The target is a nuclear transport factor 2 family protein from Geovibrionaceae.

Target sequence: MTETLTPSEIIQFRAECYRNLDGRGVFSLYSERSELCRFFSEESFHDHFSRQTAGSTHAGVKIVSEQCKGGLAEVKYIEYIHEGALLVSYYSKTALVTEDGQWKILRESREMRKNAITT

Starting binder sequence: SLPRYRGFAAARILLALMRELRRIRRRRGGGEAVERELVRILRRVLIEAYGFSEEEAEKFLKKFRKYIRKSQ

Modelled complex:
């Protein structure tokens, strides 16, 4: 079966879910052990964060590196977000664990905004 | 002004803030006065930056109090 996504593919799929306003899809990628699942149900997460304004939309991801060791992984990546007329990038790190044969997001570091854009 | 985005990426920033507030509580030795200060800060952020209603914020804050009270 080729249905299992790699750690980097999980991050890329989340970005697609962000763009499609698929909050349930986003939530499904998180480990039961994550803080996100502790503080939100699938429904409450979708309700609070599914709305977007014209001021901010997710524009994509560039994977920088992936490290896997056993059932743990770390992905470093750049996220691109439209904030009004600007395209802003953020450097991000996400830790993942396997749960039932699938990579799930466990923990994320705070992003640092990069000036980028020029723009 | 505070962040205006409400997309799913903003949830990660909120959770990072909660981790930092818990770290601050640990450094200051805990206690009810410190907890009240941290709860007040988070309430303001939830309502003003993230658009929670007062009722939604209180439900979230009940979970937050348990989160910061755990011994680790």
């Amino acid at each position: 079966m080729t249905e299992t996504l790699t750690p980097s593919e999980i991050i890329q799929f989340r970005a697609e879910c962000y763009r499609n306003l698929d909050g349930r899809g986003v939530f499904s990628l998180y480990s039961e052990r994550s803080e996100l699942c502790r503080f939100f149900s699938e429904e409450s997460f979708h309700d609070h964060f599914s709305r977007q304004t014209a001021g901010s939309t997710h524009a994509g991801v560039k994977i920088v590196s992936e490290q896997c060791k056993g059932g743990l992984a770390e992905v470093k990546y750049i996220e691109y977000i439209h904030e009004g007329a600007l395209l802003v990038s953020y450097y991000s790190k996400t830790a993942l664990v396997t749960e039932d044969g699938q990579w799930k997001i466990l923990r994320e570091s705070r992003e640092m905004r990069k000036n980028a854009i020029t723009t | 002004s505070l962040p205006r985005y409400r997309g799913f990426a903003a949830a990660r920033i909120l959770l990072a803030l909660m981790r930092e507030l818990r770290r601050i509580r640990r450094r200051r030795g805990g206690g009810e006065a410190v907890e009240r200060e941290l709860v007040r800060i988070l309430r303001r952020v939830l309502i003003e930056a993230y658009g929670f209603s007062e009722e939604e914020a209180e439900k979230f804050l009940k979970k937050f109090r348990k989160y910061i009270r755990k011994s680790q």

All structures and binding outcomes here are computed predictions, with no experiment behind them.

The mutant L14A/F60S, compared with the starting binder, is predicted to bind far worse. In the starting complex, binder F60 in helix 3 rests against target F39 and F40, while binder L14 in helix 1 makes no steady contact. The mutant cannot be placed on the target with confidence. Replacing an aromatic ring with a small polar serine plausibly removes important hydrophobic packing, although L14A may also contribute.

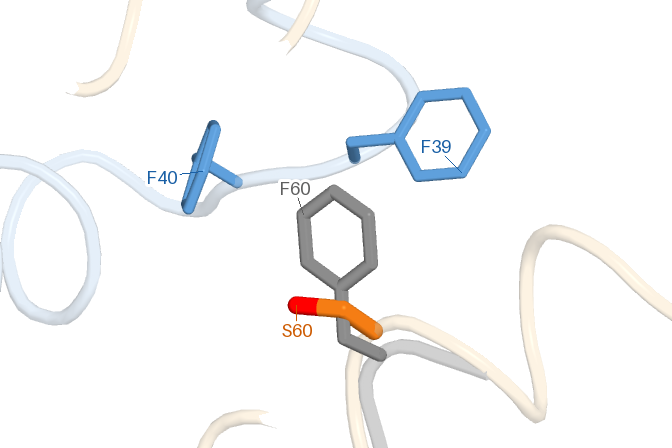
F60S near target F39 and F40, overlaid on the starting pose, with the old side chain gray, the new one orange and target residues blue. Throughout, dashed lines are the polar contacts of just the one model drawn; the text counts only contacts that most of the models share.

If we introduce R12D, predicted binding holds about steady. Binder R12, in helix 1, forms salt bridges with target E79 and E108 but lies near the positive target R14. Aspartate pairs with target R110 instead and lies near the negative E108, and the contacts of binder F8 shift as well. This patch carries both charges, which may explain why either residue is accommodated. The starting binder remains the current lead.

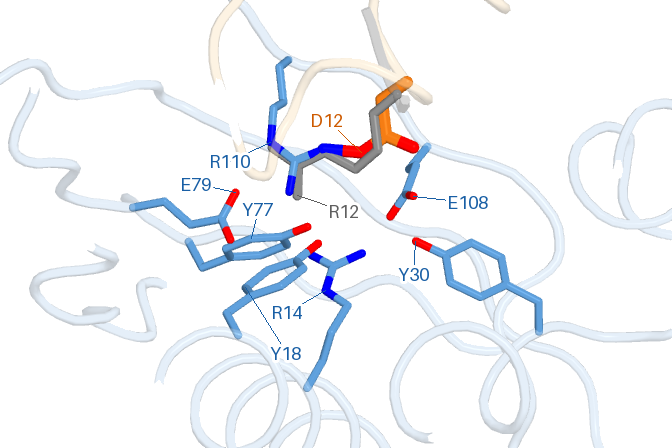
R12D among target residues including R14, E79, E108 and R110.

Against the target, the K70D mutant is predicted to perform better than the current lead. Binder K70, in the loop after helix 3, places a positive charge near target R38, whereas D70 forms a salt bridge with it. Turning a repulsion into an attraction is the likely source of the gain, and K70D is carried forward.

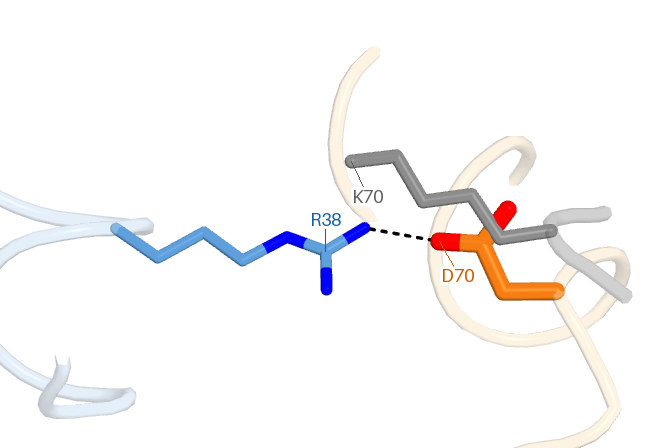
K70D beside target R38.

The binder receives Y5I/R69K, and the predicted outcome is an improvement. Binder Y5, in the N-terminal loop, has no steady contact, and I5 only grazes target Q52. Neither residue at binder position 69 engages the target consistently. Elsewhere, binder F8 gains target S56 and binder A10 gains target Q52, while binder A11 loses target F45 and F49. These contacts do not clearly explain the gain or assign it to either substitution. Both join the current lead.

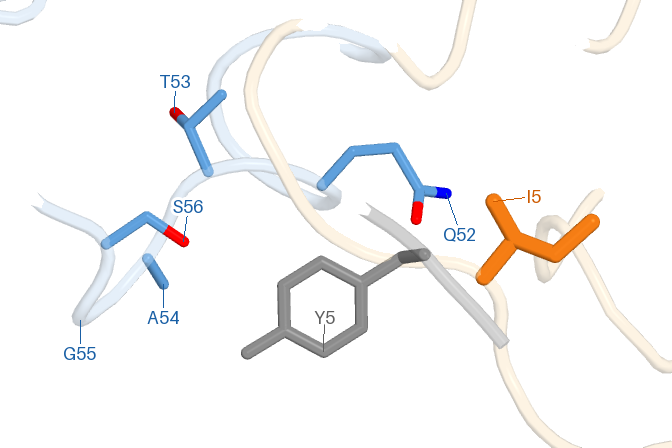
Y5I beside the target segment from Q52 to S56.

The effect of R6F/R12D is to reduce predicted binding. Binder loop position 6 only brushes target R51 and Q52, before and after. Binder D12 gives up the arginine's salt bridges to target E79 and E108 and sits near the like charge of E108, this time with no bridge to target R110. That uncompensated loss may matter, but R12D alone is about neutral in the starting binder, so R6F or the altered background could be involved. Neither substitution is kept.

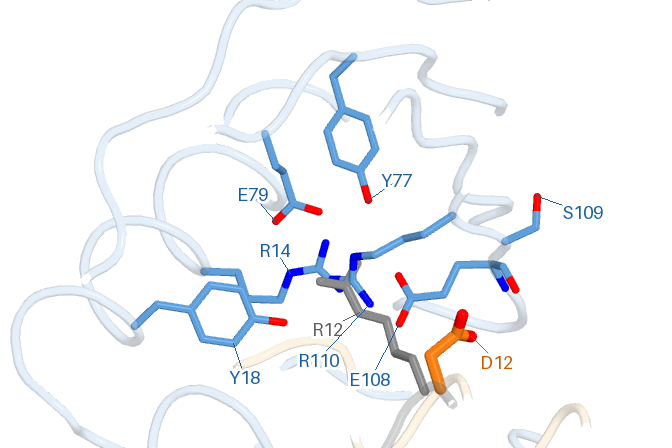
R12D with target residues including R14, Y18, E79, E108 and R110.

Relative to the current lead, K63I is far worse in predicted binding. Binder K63, in helix 3, lies against target F39 and donates a hydrogen bond to its backbone. The mutant yields no reliable binding geometry. Isoleucine is shorter, branched and without an amine, so it probably cannot reproduce the way lysine reaches along F39. K63 is retained.

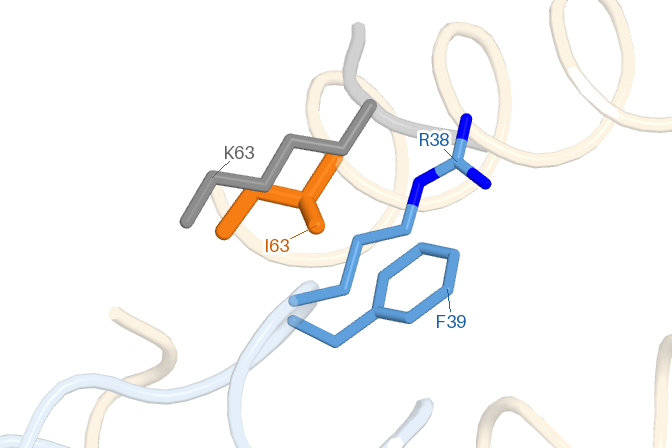
K63I overlaid on the current lead's pose, with target R38 and F39.

If we introduce R25Y/K66E, the model shows tighter binding. Binder position 25, in helix 1, has no steady contact in either form, and position 66, in helix 3, stays at the fringe of target R38. Glutamate should suit that positive neighbor better than lysine, but no salt bridge appears and its effect is not isolated. Elsewhere, binder A11 and L14 pick up target F45 and F40, respectively, and binder R12 gains a hydrogen bond to target Y18 while losing its salt bridge to E108. This mutant becomes the current lead.

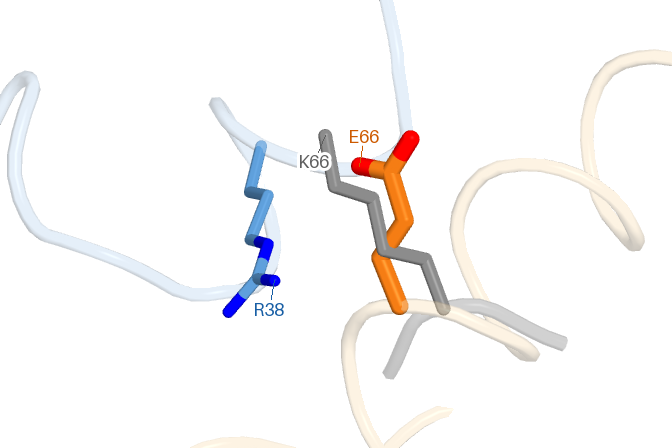
K66E beside target R38.

The R19Y mutant is predicted to perform far worse than the current lead. Binder R19, in helix 1, forms a salt bridge with target E35 and a hydrogen bond to the backbone of target E108, despite lying against the positive target R107. Tyrosine keeps only a marginal contact with E35. The neutral ring apparently cannot replace arginine's charge and hydrogen bonding, and new polar contacts elsewhere do not make up the difference. R19 stays.

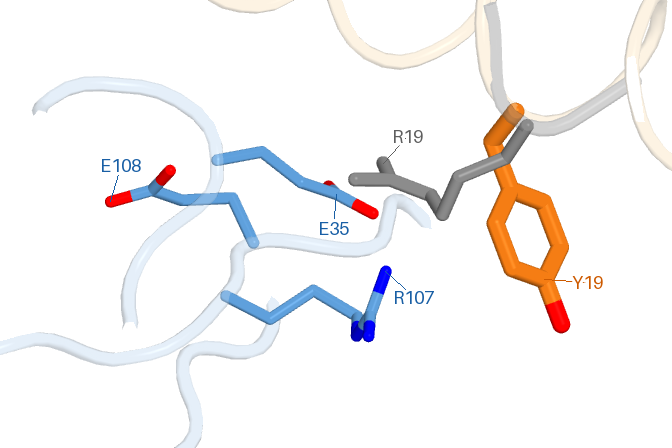
R19Y with target E35, R107 and E108.

The binder receives R12P/G51E, and the predicted outcome is a steep decline. Binder R12 bridges to target E79 and E111 and hydrogen bonds to target Y18, whereas P12 merely skims target E108 and R110. Proline may also distort helix 1, consistent with the packing lost by binder A11 and L14. Binder loop position 51 remains at the edge of target R51, though replacing its glycine could carry a separate cost. The current lead is unchanged.

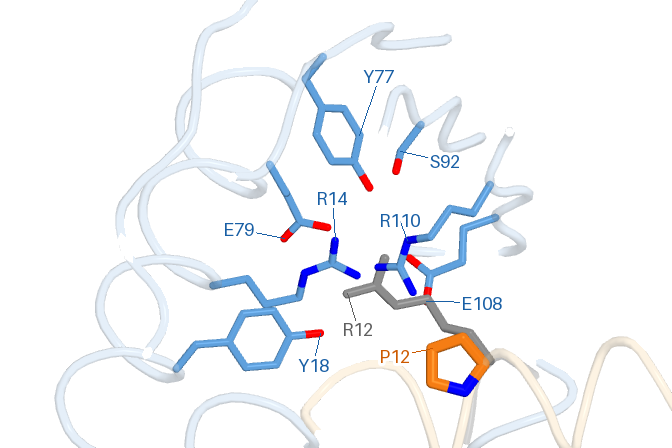
R12P with target residues including Y18, E79, E108 and R110.

The effect of F8M/D70E is to weaken predicted binding sharply. Binder F8, in the loop before helix 1, nestles among target Y18, L21, F49, T53, S56, T57, H58 and I81. Methionine retains only Y18. Because binder E70 preserves the salt bridge to target R38, the likelier cause is that a flexible chain fills this pocket less well than a flat aromatic ring. Neither substitution is adopted.

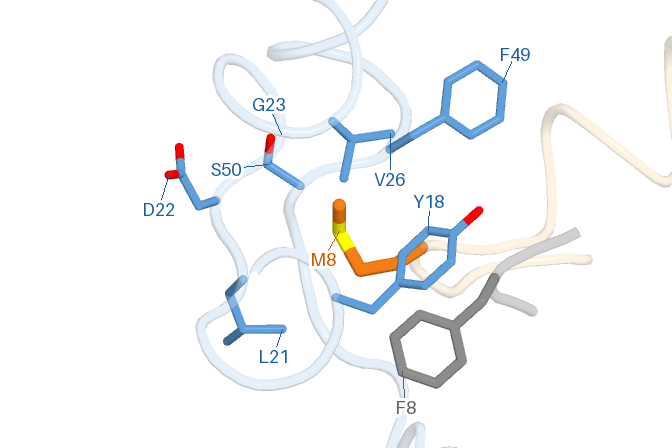
F8M with target residues including Y18, L21, V26 and F49.

Compared with the current lead, F8N/L15K is predicted to bind far worse. Binder F8 occupies its largely hydrophobic pocket, and binder L15, in helix 1, sits against target E35 and L36. With both replaced, no dependable complex emerges. Burying a polar asparagine and a charged lysine at these sites is probably costly, even with E35 nearby, but their effects cannot be separated. The pair is set aside.

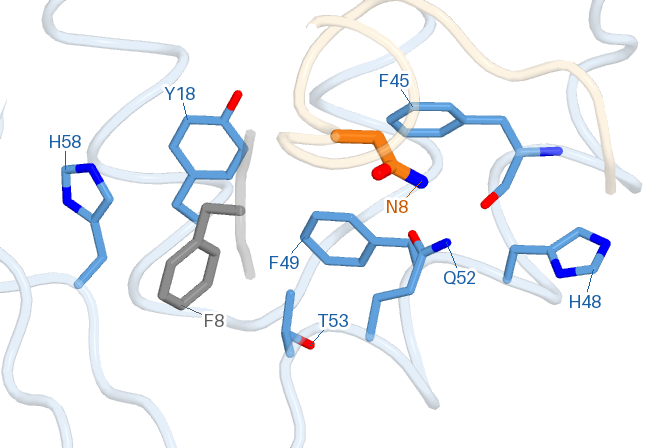
F8N overlaid on the current lead's pose, with target residues including Y18, F45, F49 and H58.

If we introduce R19P/K63Y, predicted binding becomes much looser. The substitutions remove both the binder arginine that pairs with target E35 and the binder lysine that lies along target F39, and the mutant's placement is uncertain. Proline may additionally disrupt helix 1, and tyrosine may be too bulky for the lysine's site. The result agrees with the single mutants at these positions, and the current lead stands.

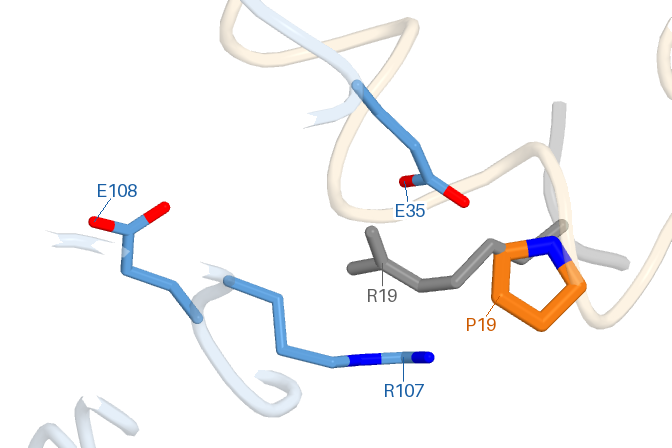
R19P overlaid on the current lead's pose, with target E35, R107 and E108.

Against the target, R12A/G51E is expected to perform worse than the current lead. Binder A12 makes no steady contact, forfeiting the links to target Y18, E79 and E111, while binder E51 again only grazes target R51. The decline is smaller than for R12P/G51E, which suggests that proline imposes a penalty beyond the loss of arginine. The share due to G51E is unresolved, and the mutant is not kept.

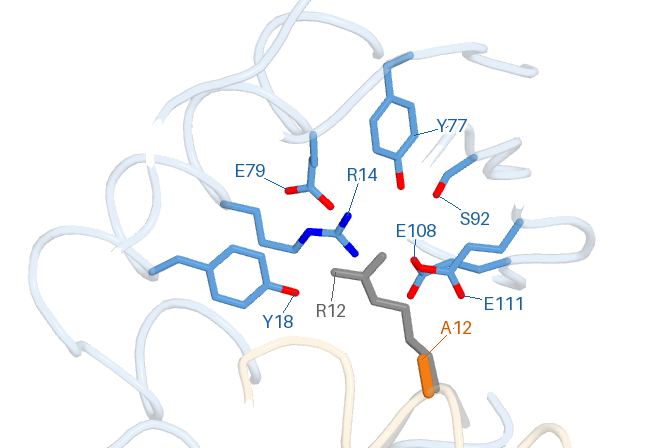
R12A with target residues including Y18, E79, E108 and E111.

The binder receives Y50T/E66Q, and the predicted outcome is a decline. Binder Y50, in helix 2, lies against target F40, H48 and Q52 and hydrogen bonds to Q52, which the smaller threonine scarcely reaches. Binder Q66 stays peripheral to target R38 but lacks the complementary charge. Lost aromatic packing is the more visible explanation, though both substitutions may count. Neither is carried forward.

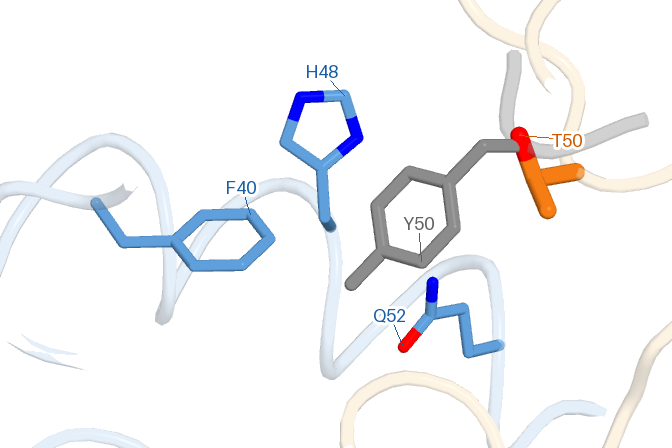
Y50T with target F40, H48 and Q52.

The effect of I5Y/F8Y is to reduce predicted binding greatly. Restoring binder Y5 removes a faint contact with target Q52, and binder Y8 keeps only target Y18 and I81 from the phenylalanine's pocket. The added hydroxyl may be hard to fit or to bury there, although the reversion at position 5 could contribute. The current lead keeps I5 and F8.

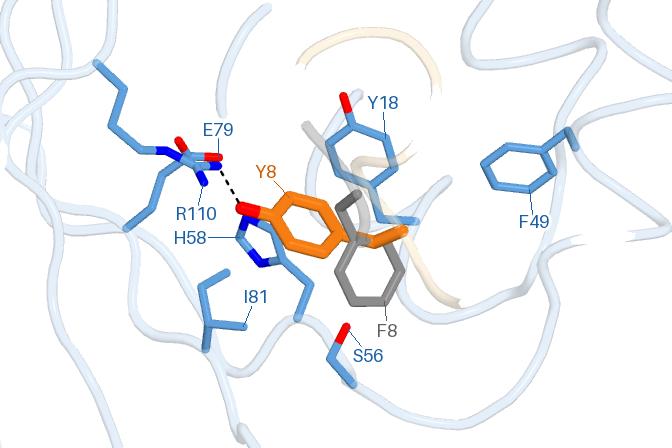
F8Y with target residues including Y18, F49, H58 and I81.

Relative to the current lead, A10M is worse in predicted binding. Binder A10, early in helix 1, touches target Q52, and methionine extends this contact to target H48. However, binder L14 and Y50 both lose target F40, and binder R12 loses its hydrogen bond to target Y18. The larger side chain seems to shift the neighboring interface, at a cost that a new salt bridge from binder E56 to target R51 does not offset. A10 is retained.

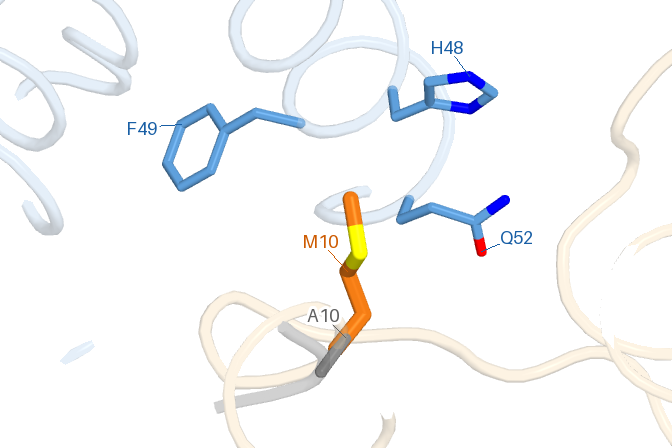
A10M with target H48, F49 and Q52.

The best design in the series is Y5I/R25Y/K66E/R69K/K70D. Its interface is modelled with confidence, and it is predicted to bind far better than the starting binder.

Final binder sequence: SLPRIRGFAAARILLALMRELRRIYRRRGGGEAVERELVRILRRVLIEAYGFSEEEAEKFLKKFREYIKDSQ

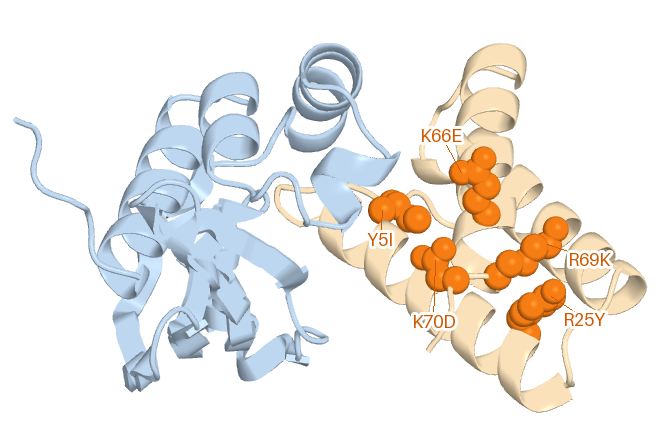
The final complex, with the target pale blue, the binder pale orange and the side chains that differ from the start as orange spheres.

For this target, the predictions favor hydrophobic packing bordered by matched charges. Binder position 8 is best served by phenylalanine, in the pocket lined by target Y18, L21, F49 and I81. Binder L14, M18, Y50, F52, F60 and Y67 supply aliphatic and aromatic side chains around target F39 and F40, while binder L15 covers target L36. Single substitutions support a long, flexible lysine at binder position 63, against target F39, and a small alanine at position 10.

Among the charges, the predictions favor arginine at binder position 19, which pairs with target E35 as binder R22 also does, and an acidic residue at position 70, and possibly 66, facing target R38. Binder R12 makes useful polar contacts in the final design, although its mixed-charge site tolerates aspartate in the starting background. The changes to avoid are a positive charge at binder position 70, loss of R19 or K63, and added bulk at position 10. The double mutants also argue, less directly, against proline in helix 1, small polar residues at positions 50 and 60, and even conservative replacements for F8.